# Designing a nanobody against a thioredoxin family protein

The target, a thioredoxin family protein: MNVGIVFFGASWCRPCKAAWPLTQRMAEEFGVALDYVDVEYGDNRANDVTAIPTVRAYDEHGDMVAEIRGNVSQGQLDAFFGELS

The starting nanobody, numbered sequentially along its chain: QVQLVESGGGLVQAGGSLRLSCAASESISSFNVVGWFRQAPGPEREFVATIKIRTGSTYYRNSVKGRFTISRDNAKNTVYLQMNNMKPEDTAVYYCAAVGPSSDNPDLYEIYWGQGTQVTVSS

All structures and binding effects described here were computed, not measured.

## CDR3 and CDR1

The first swap, L108M in the binder's CDR3, appeared to improve predicted binding. Methionine lay against the target's A51 and G70, just as leucine had, and its flexible, unbranched chain may have fitted that surface more easily. Elsewhere, the framework lost hydrogen bonds to the target's N44 and N47, so the contacts did not clearly explain the gain. This variant became the baseline.

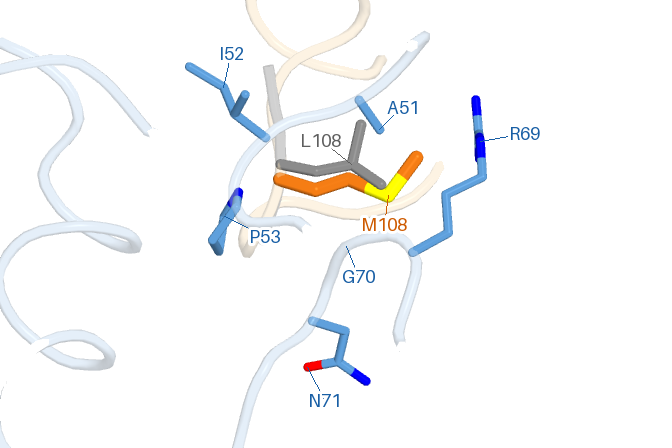
L108M near the target's A51 and G70, with the old side chain in gray, the new one in orange and target residues in blue. In every panel, a dashed line is a polar contact in that particular model; the discussion ignores those that don't recur across predictions.

The binder was next altered by V33P in CDR1, and its predicted grip loosened. Proline still touched the target's W12 and E40, but the neighboring binder residue N32 came away from W12. Proline restricts the backbone and may have shifted this particular loop. Valine stayed.

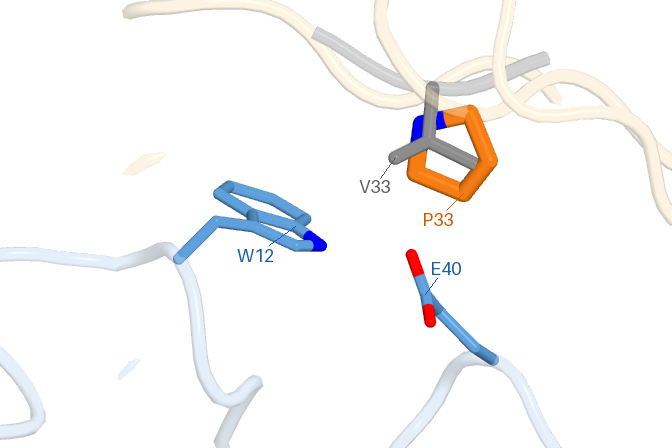
V33P beside the target's W12 and E40.

After K52F/V99F/E110D, the binder was predicted to bind more loosely. In CDR2, F52 gave up lysine's salt bridge to the target's E40 and settled against W12. In CDR3, F99 touched W12 as valine had, and D110 preserved the salt bridge to the target's R69. The binder's N32 again lost W12. No single swap could be blamed, and none was kept.

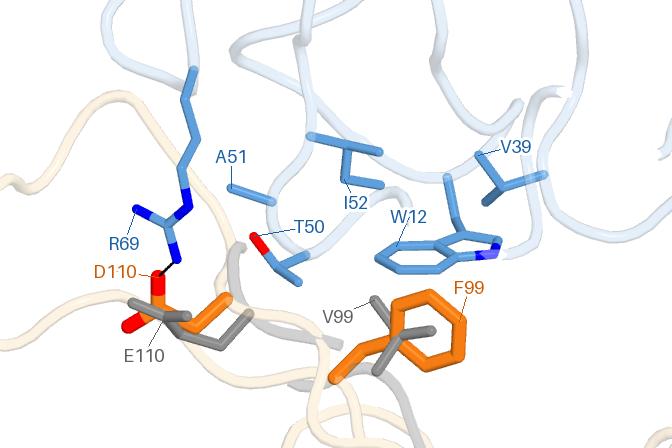
E110D and V99F with target residues including R69 and W12.

The thing to know about V99N/P106L/Y109F was that it greatly weakened the predicted interaction, leaving no reliable bound structure. In the baseline, the binder's V99 touched the target's W12, P106 grazed P15, and Y109 lay against W12, C13, P15 and I52 while forming a backbone hydrogen bond with I52. A polar group at 99, a freer backbone at 106 or the missing hydroxyl at 109 could each have mattered. The baseline stood.

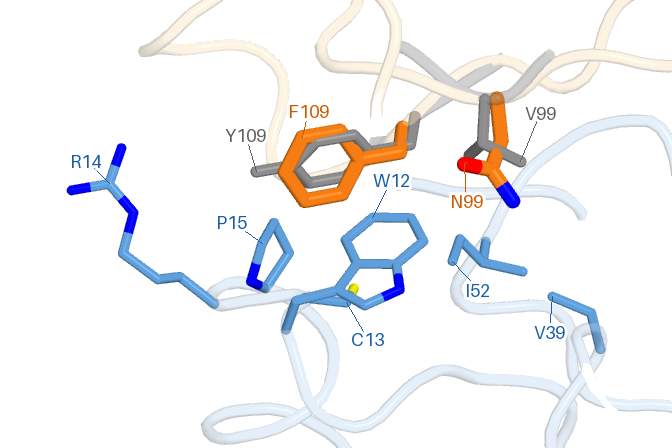
Y109F and V99N near the target's W12, C13, P15 and I52.

## The target's W12 and the loop around T50

Bearing the I111V substitution in CDR3, the binder was predicted to bind about as strongly as before. Valine kept the backbone hydrogen bond to the target's T50 and the packing against V49 and T50, while trading V39 for A51. A slightly smaller branched hydrophobe seemed to do the same job, and isoleucine was retained.

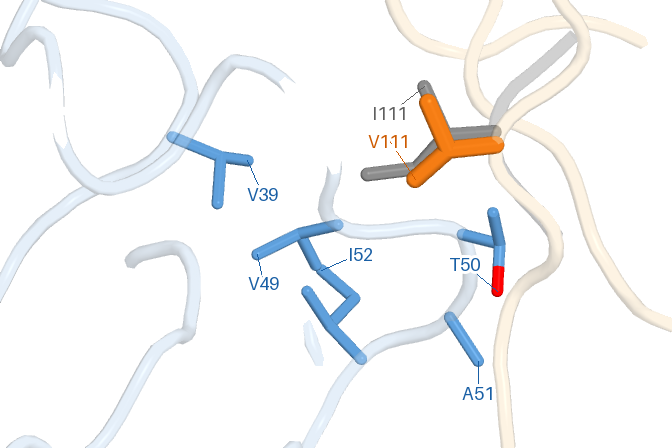
I111V among the target's V39, V49, T50 and A51.

N32K/K52F/V99F appeared to improve modelled binding. All three new side chains lay against the target's W12, and F99 also reached V39. Tryptophan's broad ring suits both aromatic neighbors and the long hydrocarbon stem of lysine, which plausibly made up for the lost salt bridge to the target's E40.

The same two phenylalanines had fared worse alongside E110D, with asparagine still at 32, so their value seemed to depend on their company. All three swaps entered the baseline.

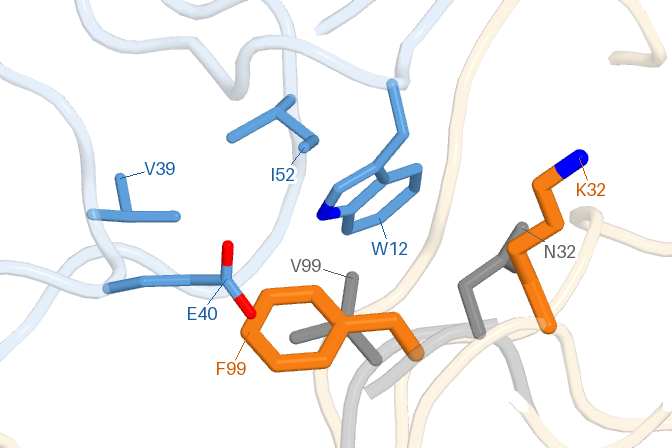
V99F and N32K near the target's W12, V39, E40 and I52.

The binder was then altered by I111Y, which sharply loosened its predicted grip. Isoleucine had nestled against the target's V49, T50 and A51, whereas tyrosine yielded no trustworthy docked arrangement. Its large ring was probably too bulky for a site where the backbone must approach T50 closely. The swap was dropped.

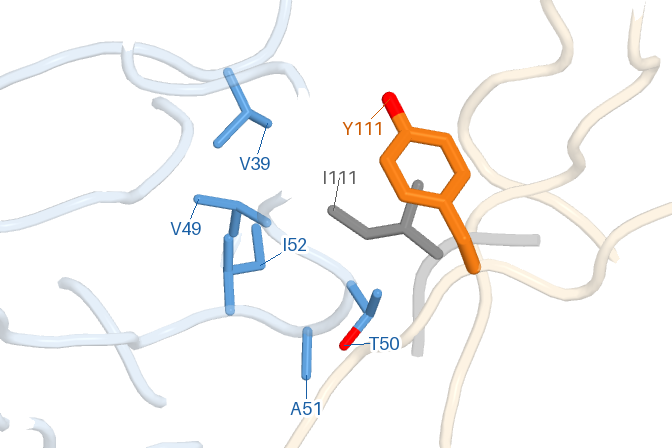
I111Y beside the target's V49, T50 and A51.

After F52G/Y109R/I111R, the binder was expected to bind far more loosely. Glycine at 52 had no side chain to offer the target's W12. R109 still touched W12 but lost tyrosine's contacts with C13 and P15. R111 found hydrogen bonds to the target backbone at A46 and N47, but left V49 and A51.

The backbone hydrogen bonds to the target's I52 and T50 survived, which suggested that they were not enough without nonpolar packing around them. The baseline was unchanged.

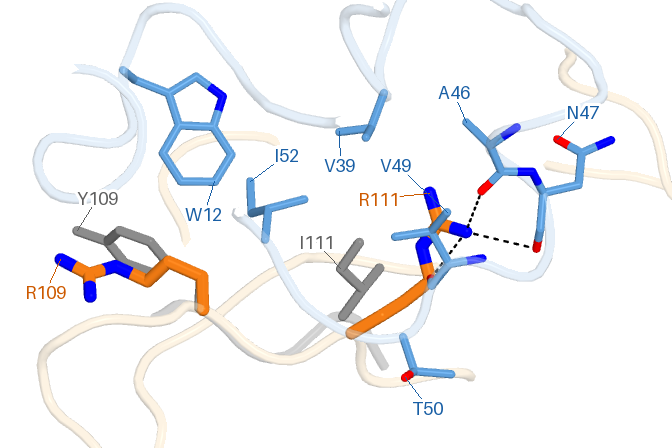
I111R and Y109R with target residues including W12, A46, N47 and T50.

## The middle of CDR3

The thing to know about S103R/N105H was that it strengthened the predicted interaction. The binder's position 103 had no lasting contact with the target before or after, and H105 rested on the target's N71 as asparagine had. The contacts offered no explanation, and both swaps were carried forward.

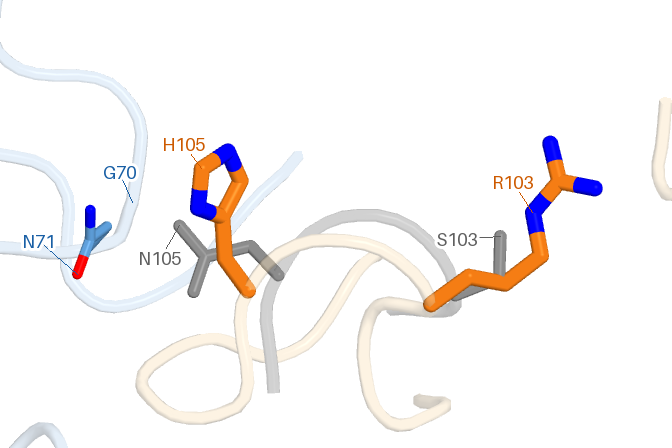
N105H and S103R near the target's G70 and N71.

Bearing P101L, the binder was predicted to bind more strongly. Neither proline nor leucine consistently touched the target, so the effect was presumably indirect. Removing proline's backbone constraint might have let CDR3 settle more comfortably. L101 joined the baseline.

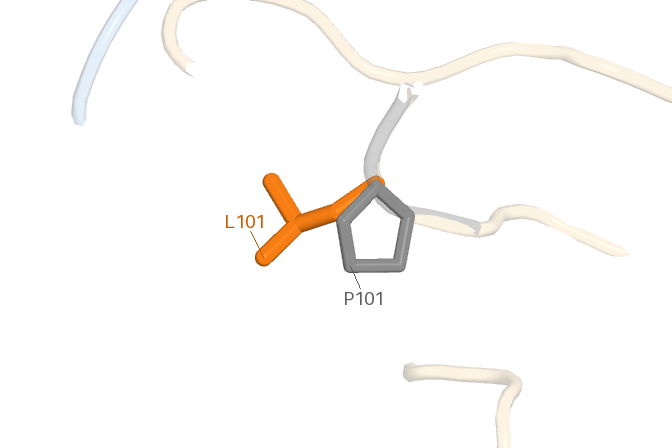
P101L, with no target residue close enough to be drawn.

## Around W12, T50 and V39

F52D/Y59F/I111F appeared to impair predicted binding severely. D52 lost the contact with the target's W12 and put a negative charge where lysine had once paired with the target's acidic E40. In CDR2, F59 gained a contact with the target's Y41, while F111 kept its backbone bond to T50 and picked up V39 and I52 in place of V49.

Extra contacts did not ensure a better design. The result echoed the earlier ring at 111, although D52 was an equally plausible cause. All three swaps were discarded.

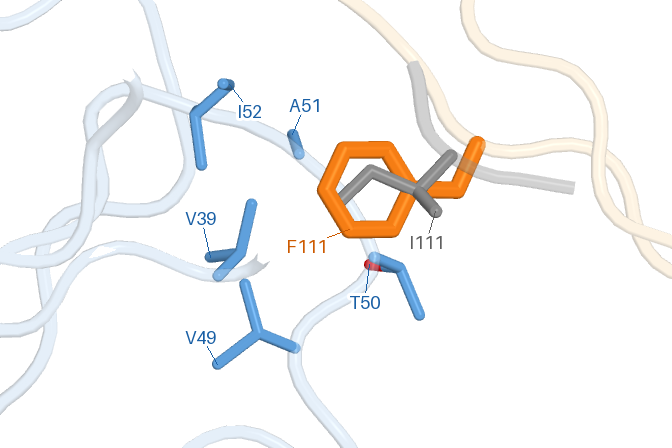
I111F among the target's V39, T50, A51 and I52.

The binder was altered by K32V, and its modelled grip slackened. Lysine had reached the target's W12, whereas valine made no lasting contact. Reach seemed to count for more than hydrophobicity at this CDR1 position, and lysine stayed.

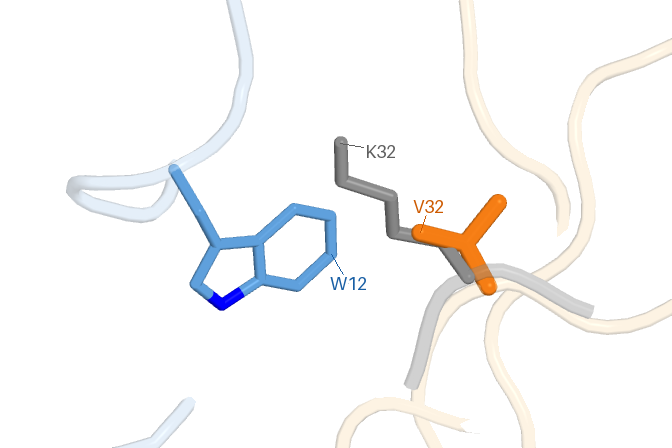
K32V beside the target's W12.

After F99H, the binder was predicted to bind much more loosely. Phenylalanine had spanned the target's W12, V39 and I52, but histidine held on to W12 alone. Its smaller, more polar ring was probably a poor match for the aliphatic side chains of V39 and I52. Contacts gained by the binder's M108 and Y109 did not compensate, and F99 was retained.

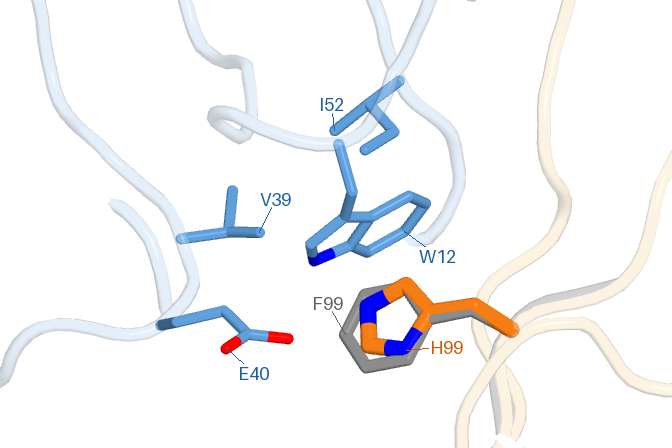
F99H near the target's W12, V39 and I52.

## CDR3 along the target's N71, I52 and R69

The thing to know about D104E/H105N was that it left the predicted interaction essentially alone. Neither acid at binder position 104 steadily engaged the target, and N105 rested against the target's N71, which histidine had only brushed in this baseline. Histidine therefore looked dispensable, hinting that S103R may have contributed to the earlier gain, though it was never tested alone. The baseline stayed.

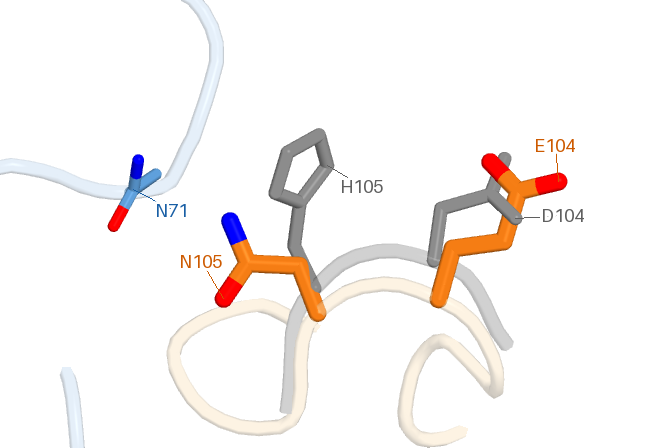
H105N and D104E near the target's N71.

Bearing S57N/F99V/Y109G, the binder was predicted to bind far less strongly, and no credible complex emerged. S57 in CDR2 had made no regular contact. The other two swaps removed the rings that had covered the target's W12, C13, V39 and I52, making lost packing the likeliest cause. The variant was set aside.

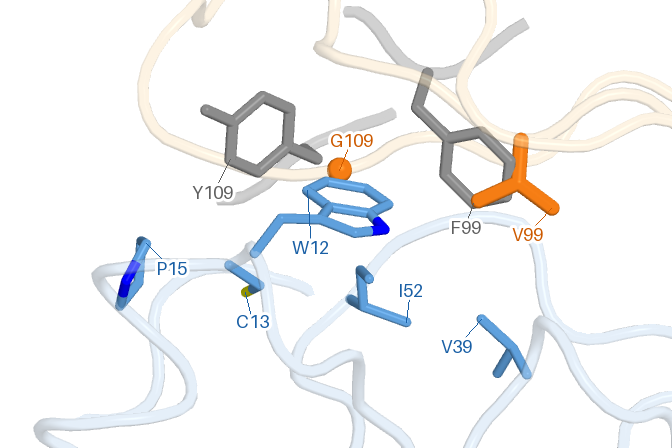
Y109G and F99V with the target's W12, C13, V39 and I52.

V33P/E110D appeared to have no real effect on predicted binding. P33 still touched the target's W12, D110 still paired with R69, and the binder's H105 gained a hydrogen bond to N71. Proline had been harmful earlier, when binder residue 32 lost W12. This time K32 kept that contact, which may explain the tolerance. Neither swap was adopted.

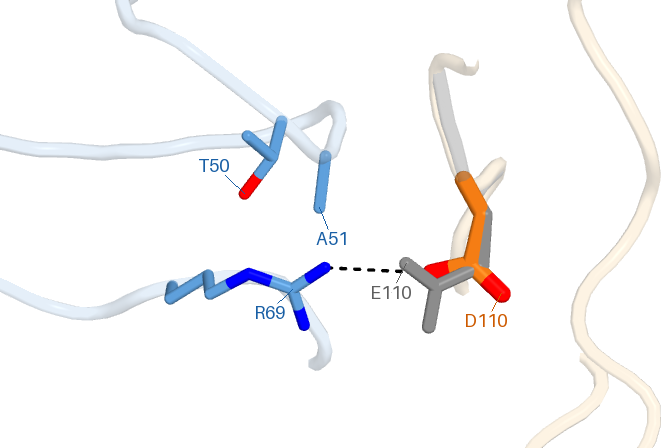
E110D beside the target's T50, A51 and R69.

The binder was altered by E110Y, and its predicted grip became much looser. Tyrosine lay against the target's R69 but could not supply glutamate's salt bridge. A new backbone hydrogen bond between the binder's F47 and the target's E40 did not make up the difference. Since aspartate had been tolerated in the previous variant, negative charge seemed to be what mattered. Glutamate stayed.

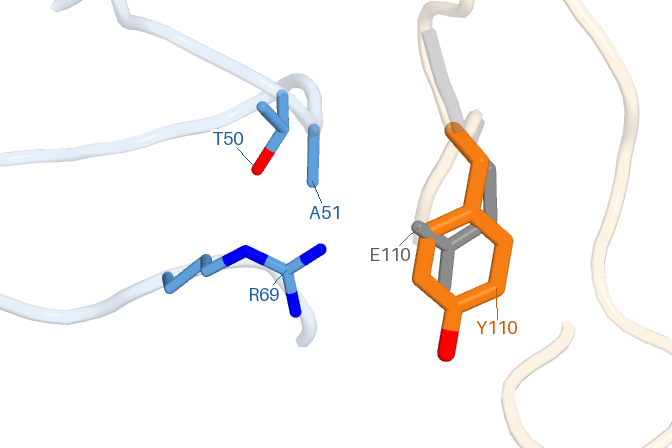
E110Y beside the target's T50, A51 and R69.

## What this target wants

The best design was the baseline reached with P101L, carrying N32K/K52F/V99F/P101L/S103R/N105H/L108M. It was predicted to bind far better than the starting nanobody, with moderate confidence in the modelled interface.

Its sequence: QVQLVESGGGLVQAGGSLRLSCAASESISSFKVVGWFRQAPGPEREFVATIFIRTGSTYYRNSVKGRFTISRDNAKNTVYLQMNNMKPEDTAVYYCAAFGLSRDHPDMYEIYWGQGTQVTVSS

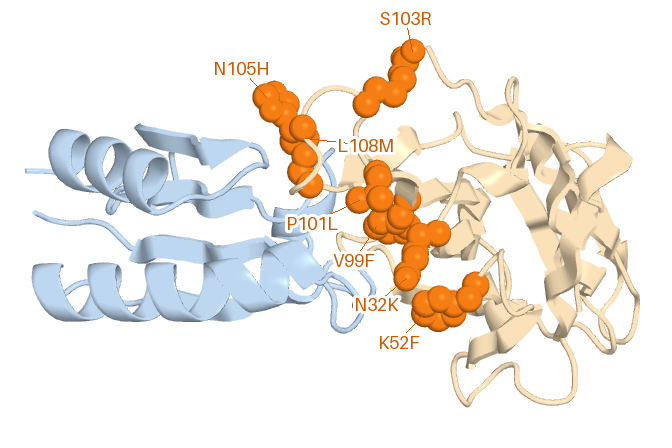
The whole final complex, with the target in pale blue, the binder in pale orange and side chains that differ from the start as orange spheres.

The predictions favored surrounding the target's W12 with the binder's K32, V33, F52, F99 and Y109. Position 32 did best with a long side chain, and 99 with a nonpolar ring that also reached the target's V39 and I52. Every variant that replaced Y109, or removed F52 once it was installed, fared much worse, although those swaps always came with others.

Along CDR3, the predictions favored backbone hydrogen bonds from binder positions 109 and 111 to the target's I52 and T50, with an acid at 110 facing R69 and a compact branched hydrophobe, isoleucine or valine, at 111. Methionine was preferred to leucine at 108. L101 and the R103/H105 pair also helped, for reasons the contacts did not reveal.

The binder changes to avoid, on these predictions, were bulky side chains at 111, loss of the negative charge at 110, a polar residue at 99 and valine at 32. Proline at 33 was at best tolerated.